Side-chain swaps in a nanobody against a DUF5133 protein

The target is a DUF5133 domain-containing protein from Streptomyces.

Target sequence: MITPHTQVLRVLLARYAEACARLLEHDTAASRGFLRDTAHTLCVVTGTCGIKDALATADRLLATVATEQSDAAVRPDGASRDQAGQTLAV

Starting nanobody, numbered sequentially rather than by an antibody scheme: QVQLVESGGGLVQPGGSLRLSCVDSRSLSSGYISNWYRQAPGKERELVAALIIGGVAYYADSVKGRFTISRDNAKNTVYLQMRDLKPEDTAVYYCNLIDPVTVKAGPWGQGTQVTVSS

Structure prediction before any mutation:
Amino acid sequence: MITPHTQVLRVLLARYAEACARLLEHDTAASRGFLRDTAHTLCVVTGTCGIKDALATADRLLATVATEQSDAAVRPDGASRDQAGQTLAV
Amino acid sequence: QVQLVESGGGLVQPGGSLRLSCVDSRSLSSGYISNWYRQAPGKERELVAALIIGGVAYYADSVKGRFTISRDNAKNTVYLQMRDLKPEDTAVYYCNLIDPVTVKAGPWGQGTQVTVSS
């Protein structure tokens, strides 16, 4: 059964968190670009027009899935080197 | 007035564990990104871990699998659980909170020293 892109949301949220945190440390053209691109992708995937609404929408979607399945995040960095072929709990 | 206070550092042998704490004297916003950074002597401050909504975390490759970031909202505390510590983890560790909409954070705290001596 297809979930509403929960794994994609987790990967993008991890990248967004990284982008914000890196900008705080090194405010460069590269870090600004990384932040802008990640924020844009989150908006596209969530169908929203701005990062505030994108984050709120992502939060609701993840909360709905967590209520139904209670899955824990497996790889916070979103690595595609798949563990055991599925989301790794704990 | 609004301050982040890091604690839990210390001297530990390689392979050991420590849990760092970061307390916000006012309160933590559940919507803020909670972050840990570290700075070793002679190096620039580097991102270690970041925790955002949905329990989603980012970890630097150098600490992945060994460190776990978490938050206890009842205690207004962000934790960094460090396991399998190595000499290269020696640094002053800092936490910070970032408003993910404005990408702004408060001032840095004093940090907490972690020393892993071989």

All structures and changes in binding here are computed predictions, unconfirmed by measurement.

Step 1. The starting nanobody, our first parent, receives Asn35Tyr/Gly54Glu/Tyr58Leu. In CDR2, Tyr58 lies against target Glu18 and hydrogen-bonds to Arg22, while Gly54, like Asn35 in CDR1, only grazes the target. The sequence containing these swaps is predicted to bind more loosely, so the parent stays. Tyr35 bonds to the backbone of target Ala17, Glu54 finds no lasting partner, and Leu58 keeps only Glu18. The binder shifts, and its framework Tyr37 leaves target Ala21. Leucine's lack of a hydrogen-bonding side chain may contribute.

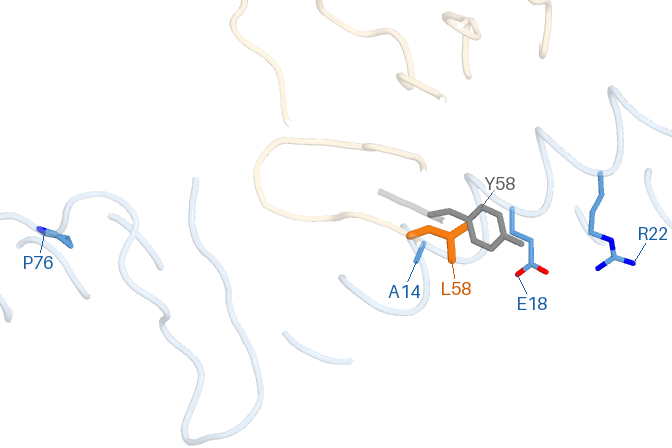
Tyr58Leu, with the old side chain gray, the new one orange, and target residues including Ala14, Glu18 and Arg22 blue. Dashes in these pictures mark polar contacts in a single prediction; the text goes by what most predictions agree on, which may be fewer bonds.

Step 2. Tyr58Ser/Val103Ile changes the same tyrosine and a CDR3 valine that nestles against target Cys20, Leu23 and Leu35. This entry is a predicted regression from the parent and is dropped. Ser58 hardly reaches the target, Ile103 trades target Leu23 for Leu24, and binder Tyr37 loses its hold on target Ala21 and Leu24. Serine is probably too short to stand in for tyrosine, though either swap could be responsible.

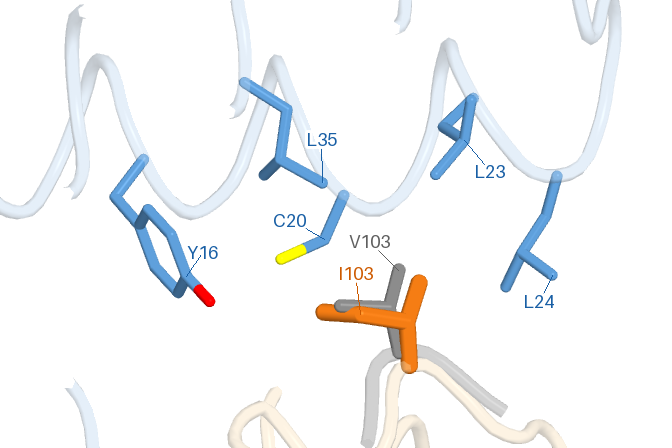
Val103Ile among target Cys20, Leu23, Leu24 and Leu35.

Step 3. Asn35Tyr/Val103Ala/Ala105Pro revisits Asn35, at the edge of target Ala21, and Val103, and also changes CDR3's Ala105, which rests on target Leu24. Think of this set as a large downgrade to predicted binding; it is discarded. Tyr35 bonds to the backbone of target Ala17 and Ala21, and Pro105 keeps Leu24, but Ala103 only skims the valine's partners. Binder Leu47, Ala50 and Ile98 also lose contacts. An underfilled hydrophobic patch or crowding by the new tyrosine could explain the drop.

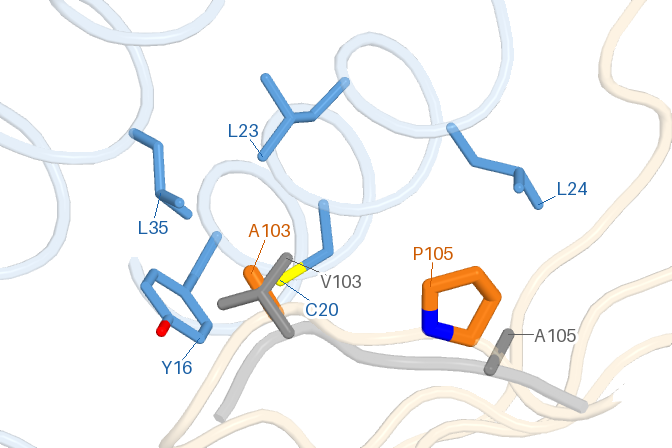
Val103Ala/Ala105Pro beside target Cys20, Leu23, Leu24 and Leu35.

Step 4. Ile33Lys/Ala105Leu replaces CDR1's Ile33, which covers target Ala17 and Cys20, and the alanine on target Leu24. Introducing the pair sharply decreases predicted affinity, and the parent is kept. The variant cannot be placed reliably, so its contacts are unknown. Burying a charged lysine against a nonpolar surface is a plausible cost, as is the leucine's bulk.

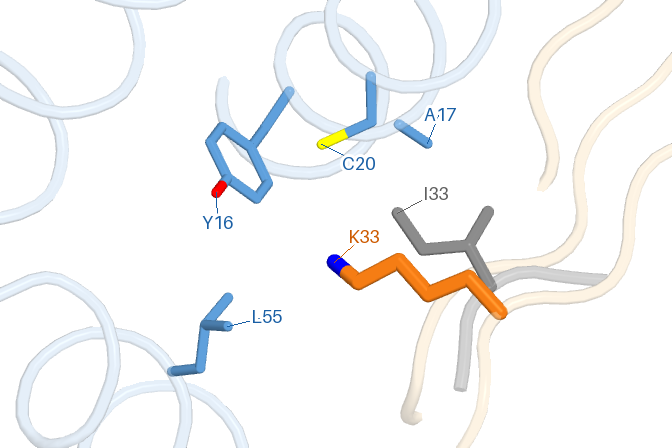
Ile33Lys laid onto the parent's pose, with target Tyr16, Ala17, Cys20 and Leu55.

Step 5. Tyr58Arg/Tyr59Phe alters the partner of target Glu18 and Arg22, along with a CDR2 neighbor that has no stable contact. The resulting sequence is expected to bind less tightly and is set aside. Arg58 forms a salt bridge with target Glu18 and bonds to the backbone of Ala14, but the binder moves and Tyr37 comes away from target Ala21 and Leu24. The salt bridge apparently does not repay those losses.

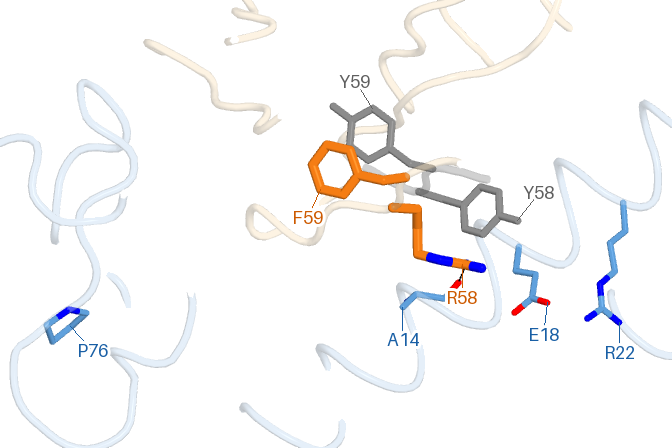
Tyr58Arg/Tyr59Phe near target Ala14, Glu18 and Arg22.

Step 6. Ile33Phe/Ile98Leu changes two isoleucines, the first on target Ala17 and Cys20 and the second, in CDR3, on Cys20, Ala21 and Leu24. The computed result is a regression, so the parent stands. Phe33 trades target Cys20 for Tyr16, Leu98 gives up Ala21, and binder Tyr37 again loses its grip as the pose shifts. Both swaps stay hydrophobic, which suggests that shape matters here too.

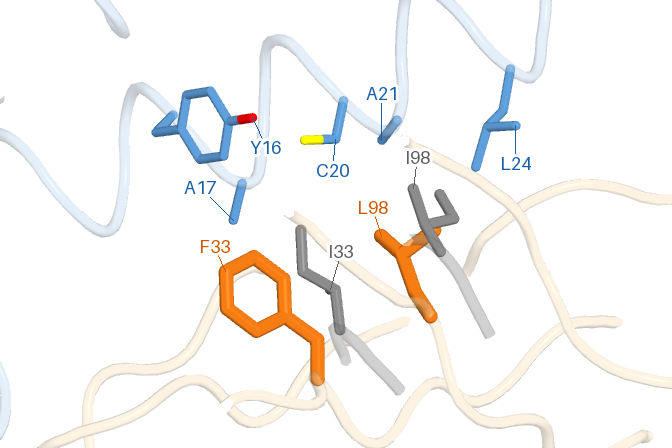
Ile33Phe/Ile98Leu with target Tyr16, Ala17, Cys20, Ala21 and Leu24.

Step 7. Ile33His/Val103Thr replaces two binder residues that both touch target Cys20. Count this as a steep downgrade in modelled binding, with neither swap retained. No dependable arrangement of the complex emerges, so contacts cannot explain the result. Both new side chains are more polar, and may shed water without finding hydrogen bonds in return.

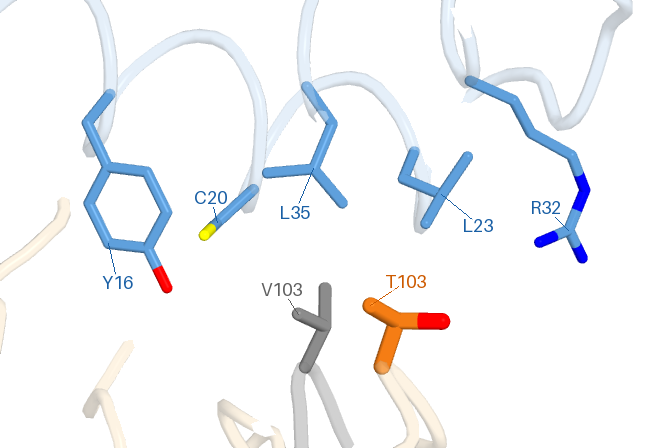
Val103Thr with target Tyr16, Cys20, Leu23 and Leu35.

Step 8. In Ile52Thr/Pro100Lys, the outgoing CDR2 isoleucine sits on target Leu13 and Ala17, while the CDR3 proline touches target Leu55 and bonds through its backbone to Tyr16. Making these swaps greatly lowers predicted affinity, and the parent remains. Lys100 preserves the proline's contacts, but Thr52 loses target Ala17, and binder Ile53 lets go of target Leu13, Leu55 and Asp59. Weakened CDR2 packing is a likely cause, though neither swap is tested alone.

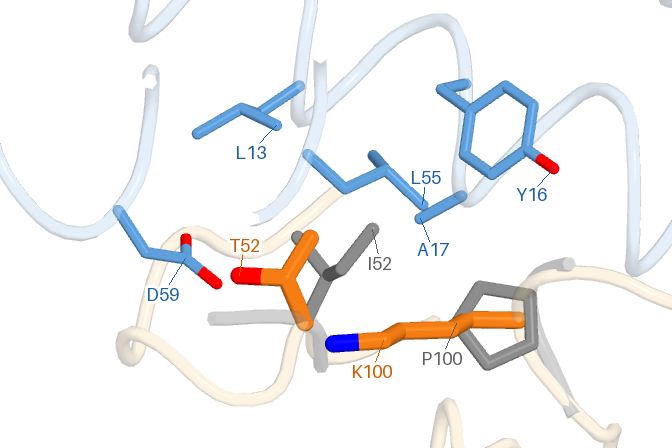
Ile52Thr/Pro100Lys with target Leu13, Tyr16, Ala17, Leu55 and Asp59.

Step 9. Ile52Val/Tyr58Lys/Val101Ile returns to the CDR2 residues on target Leu13 and Glu18, and adds CDR3's Val101, which leans on target Lys52. The sequence carrying all three is predicted to bind more loosely and is not kept. Val52 and Ile101 retain their partners, whereas Lys58 only brushes target Ala14 and Glu18. The binder shifts and its Tyr37 disengages. Losing the ring and hydrogen bond of Tyr58 seems the likeliest cause.

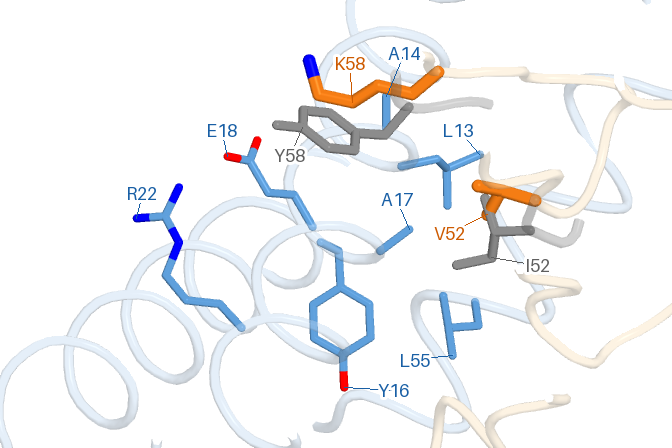
Ile52Val/Tyr58Lys with target Leu13, Ala17, Glu18 and Arg22.

Step 10. Asn96Leu/Val103Leu changes CDR3 where Asn96 meets target Leu24 and Val103 meets target Cys20, Leu23 and Leu35. This entry shows essentially no predicted change from the parent, which stays. Leu103 keeps target Cys20 and Leu35. Leu96 only grazes target Leu24, and binder Tyr37 and Trp108 lose it, while Ile53 gains target Ala58. Leucine may fill the valine's patch well enough for the pair to be tolerated.

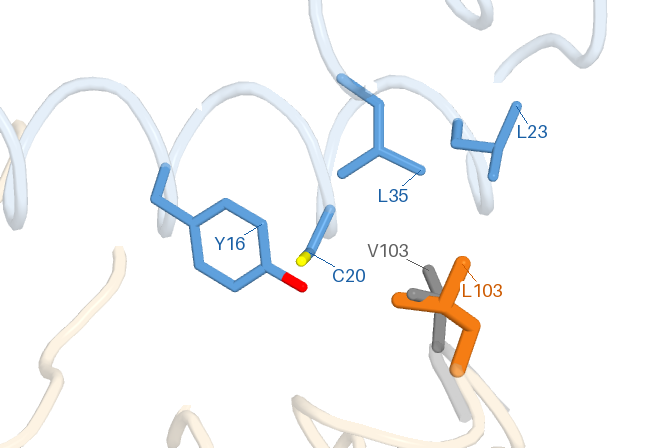
Val103Leu among target Tyr16, Cys20, Leu23 and Leu35.

Step 11. Tyr58Arg/Tyr59Trp again replaces the tyrosine on target Glu18 and Arg22 and its unengaged neighbor. Think of the pair as a predicted downgrade, leaving the parent in place. In a shifted pose, Arg58 lies against target Leu88, Trp59 skims target Ala84 and Gly85, and binder Tyr37 loses target Ala21 and Leu24. Arginine finds different partners than in step 5 with the same outcome, suggesting that the missing tyrosine is what matters.

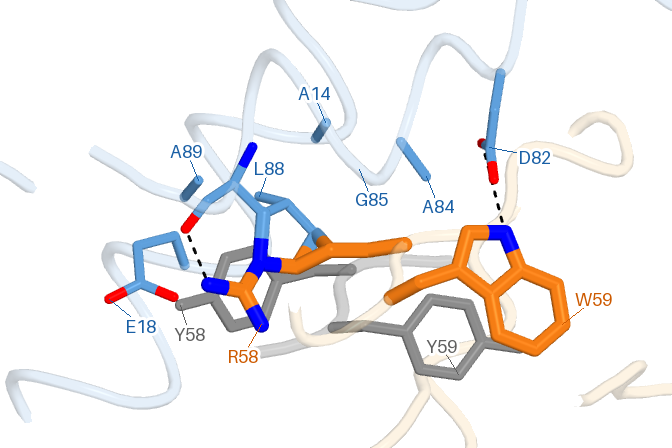
Tyr58Arg/Tyr59Trp with target Glu18, Ala84, Gly85 and Leu88.

Step 12. Ile53Leu/Tyr59Phe changes the CDR2 isoleucine that touches target Leu13, Leu55 and Asp59, plus the unengaged Tyr59. Introducing these swaps leaves predicted affinity about the same, and they are not adopted. Leu53 keeps the same partners, and Phe59 meets target Ala89. Both positions seem to tolerate conservative changes, which further implicates Tyr58Arg in step 5.

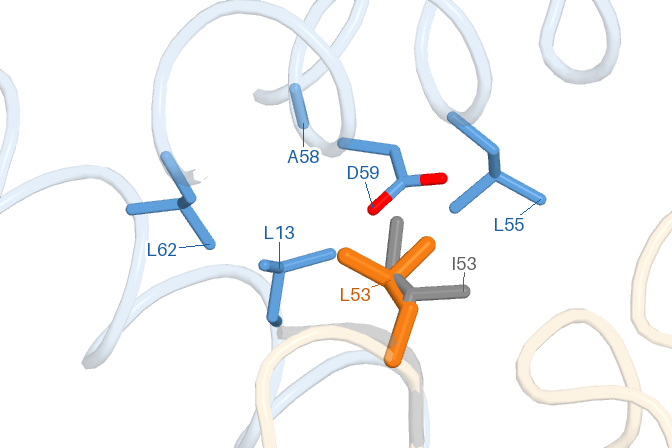
Ile53Leu beside target Leu13, Leu55 and Asp59.

Step 13. Gly31Asp/Val56Asp replaces a CDR1 glycine with no lasting contact and a CDR2 valine lying on target Arg10, Leu13 and Ala14. The sequence containing both aspartates is predicted to bind more tightly and becomes the parent. Asp56 rests against target Arg10, and their backbones share a hydrogen bond, while Asp31 stays unengaged. Binder Leu47 loses target Glu18, and Ile53 loses target Leu13 and Leu55. The new bond may outweigh those losses, perhaps helped by attraction to the arginine, although no salt bridge appears.

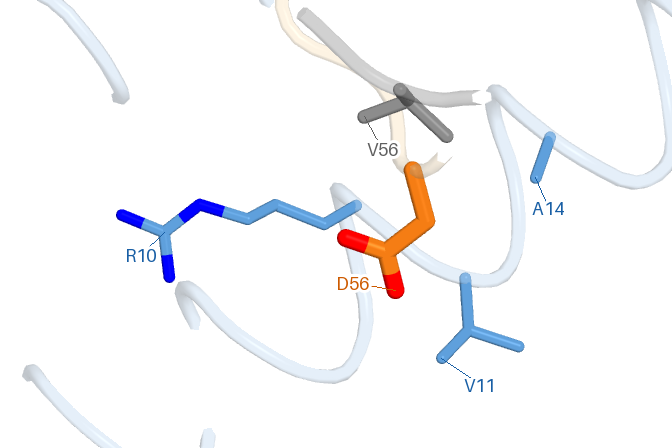
Val56Asp near target Arg10, Val11 and Ala14, with the old binder laid onto the new pose.

Step 14. Pro100Arg/Lys104Arg changes the CDR3 proline on target Tyr16 and Leu55, and a nearby lysine without a steady partner. The computed result is an improvement on the parent, and both swaps carry forward. Arg100 keeps the proline's contacts and adds a salt bridge to target Asp59, while Arg104 remains free. That bridge, which lysine does not form in step 8, is the likeliest source of the gain, though the swaps are not separated.

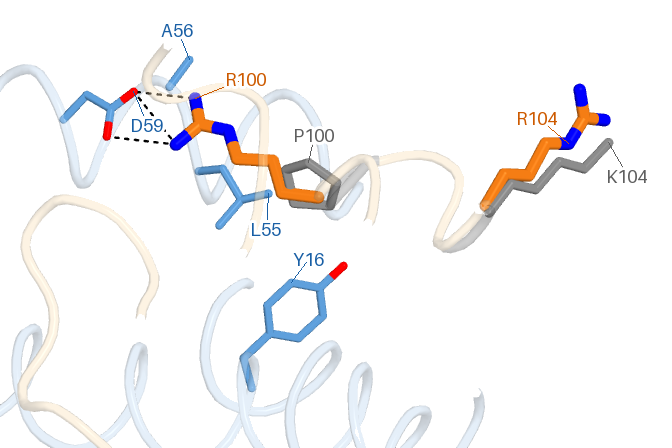
Pro100Arg/Lys104Arg with target Tyr16, Leu55 and Asp59.

Step 15. Asn35Thr/Ala105Pro/Gly106Leu alters the asparagine grazing target Ala21, the alanine on target Leu24, and a CDR3 glycine with no stable contact. Think of this set as an upgrade to predicted binding; it becomes the parent. Thr35 still grazes Ala21, Pro105 still rests on Leu24, and Leu106 finds no partner, so contacts do not explain the gain. Proline might stiffen the loop, but its presence in step 3 shows that any benefit depends on the accompanying swaps.

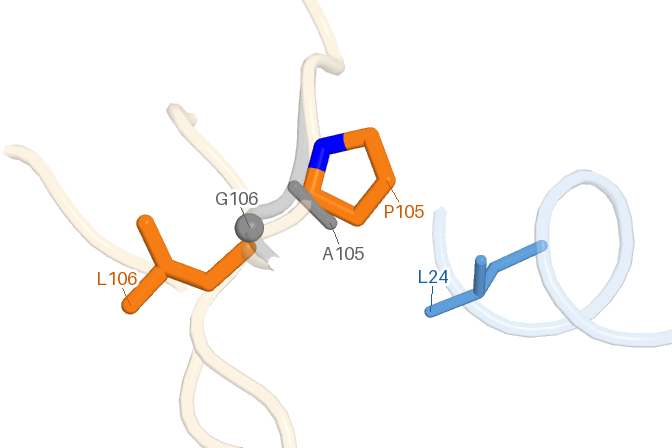
Ala105Pro/Gly106Leu beside target Leu24.

Step 16. Ile33Phe/Tyr58Trp enlarges the residue on target Ala17 and Cys20 and the one on target Glu18 and Arg22. Introducing the pair decreases predicted affinity, so the parent is retained. Phe33 keeps the isoleucine's partners, and Trp58 touches both of the tyrosine's, with its hydrogen bond now going to Glu18. However, binder Tyr37, Ala50 and Ile52 lose target Leu24, Ala17 and Tyr16, respectively. The larger rings may hold neighboring surfaces apart.

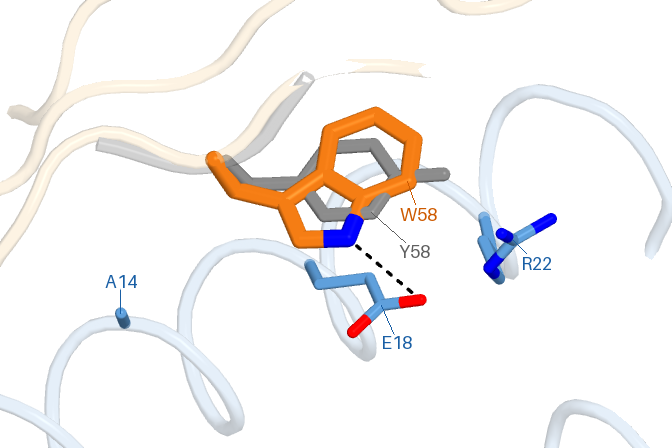
Tyr58Trp near target Ala14, Glu18 and Arg22, with the old binder laid onto the new pose.

The best design is the one from step 15, carrying Gly31Asp/Asn35Thr/Val56Asp/Pro100Arg/Lys104Arg/Ala105Pro/Gly106Leu. It is predicted to bind far better than the starting nanobody, and its interface is modelled with confidence.

Final sequence: QVQLVESGGGLVQPGGSLRLSCVDSRSLSSDYISTWYRQAPGKERELVAALIIGGDAYYADSVKGRFTISRDNAKNTVYLQMRDLKPEDTAVYYCNLIDRVTVRPLPWGQGTQVTVSS

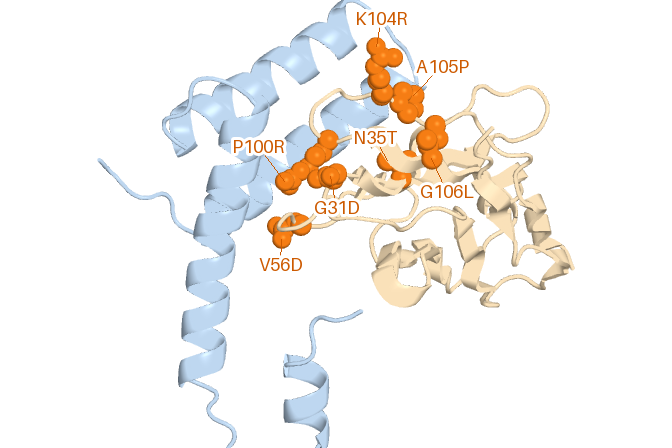
The whole final complex, with the target pale blue, the binder pale orange, and side chains that differ from the start as orange spheres.

The predictions favor a binder that covers the target's helical face at Leu13, Ala17, Cys20, Ala21 and Leu24 with medium-sized hydrophobic side chains, here Ile33, Ile52, Ile98 and Val103, joined by Pro105 and Trp108. Two binder tyrosines add hydrogen bonds, Tyr37 to the backbone of target Ala21 and Tyr58 to target Arg22. Every variant that replaces Tyr58 or breaks the Tyr37 bond is predicted to bind less well, though each carries several swaps.

Charge is favored beside this patch where the target offers the opposite charge, with Asp56 next to target Arg10 and Arg100 reaching target Asp59. The predictions argue against polar or bulky replacements at binder position 33, small or polar ones at 103, threonine at 52, and new contacts that come at the price of moving the binder out of its pose.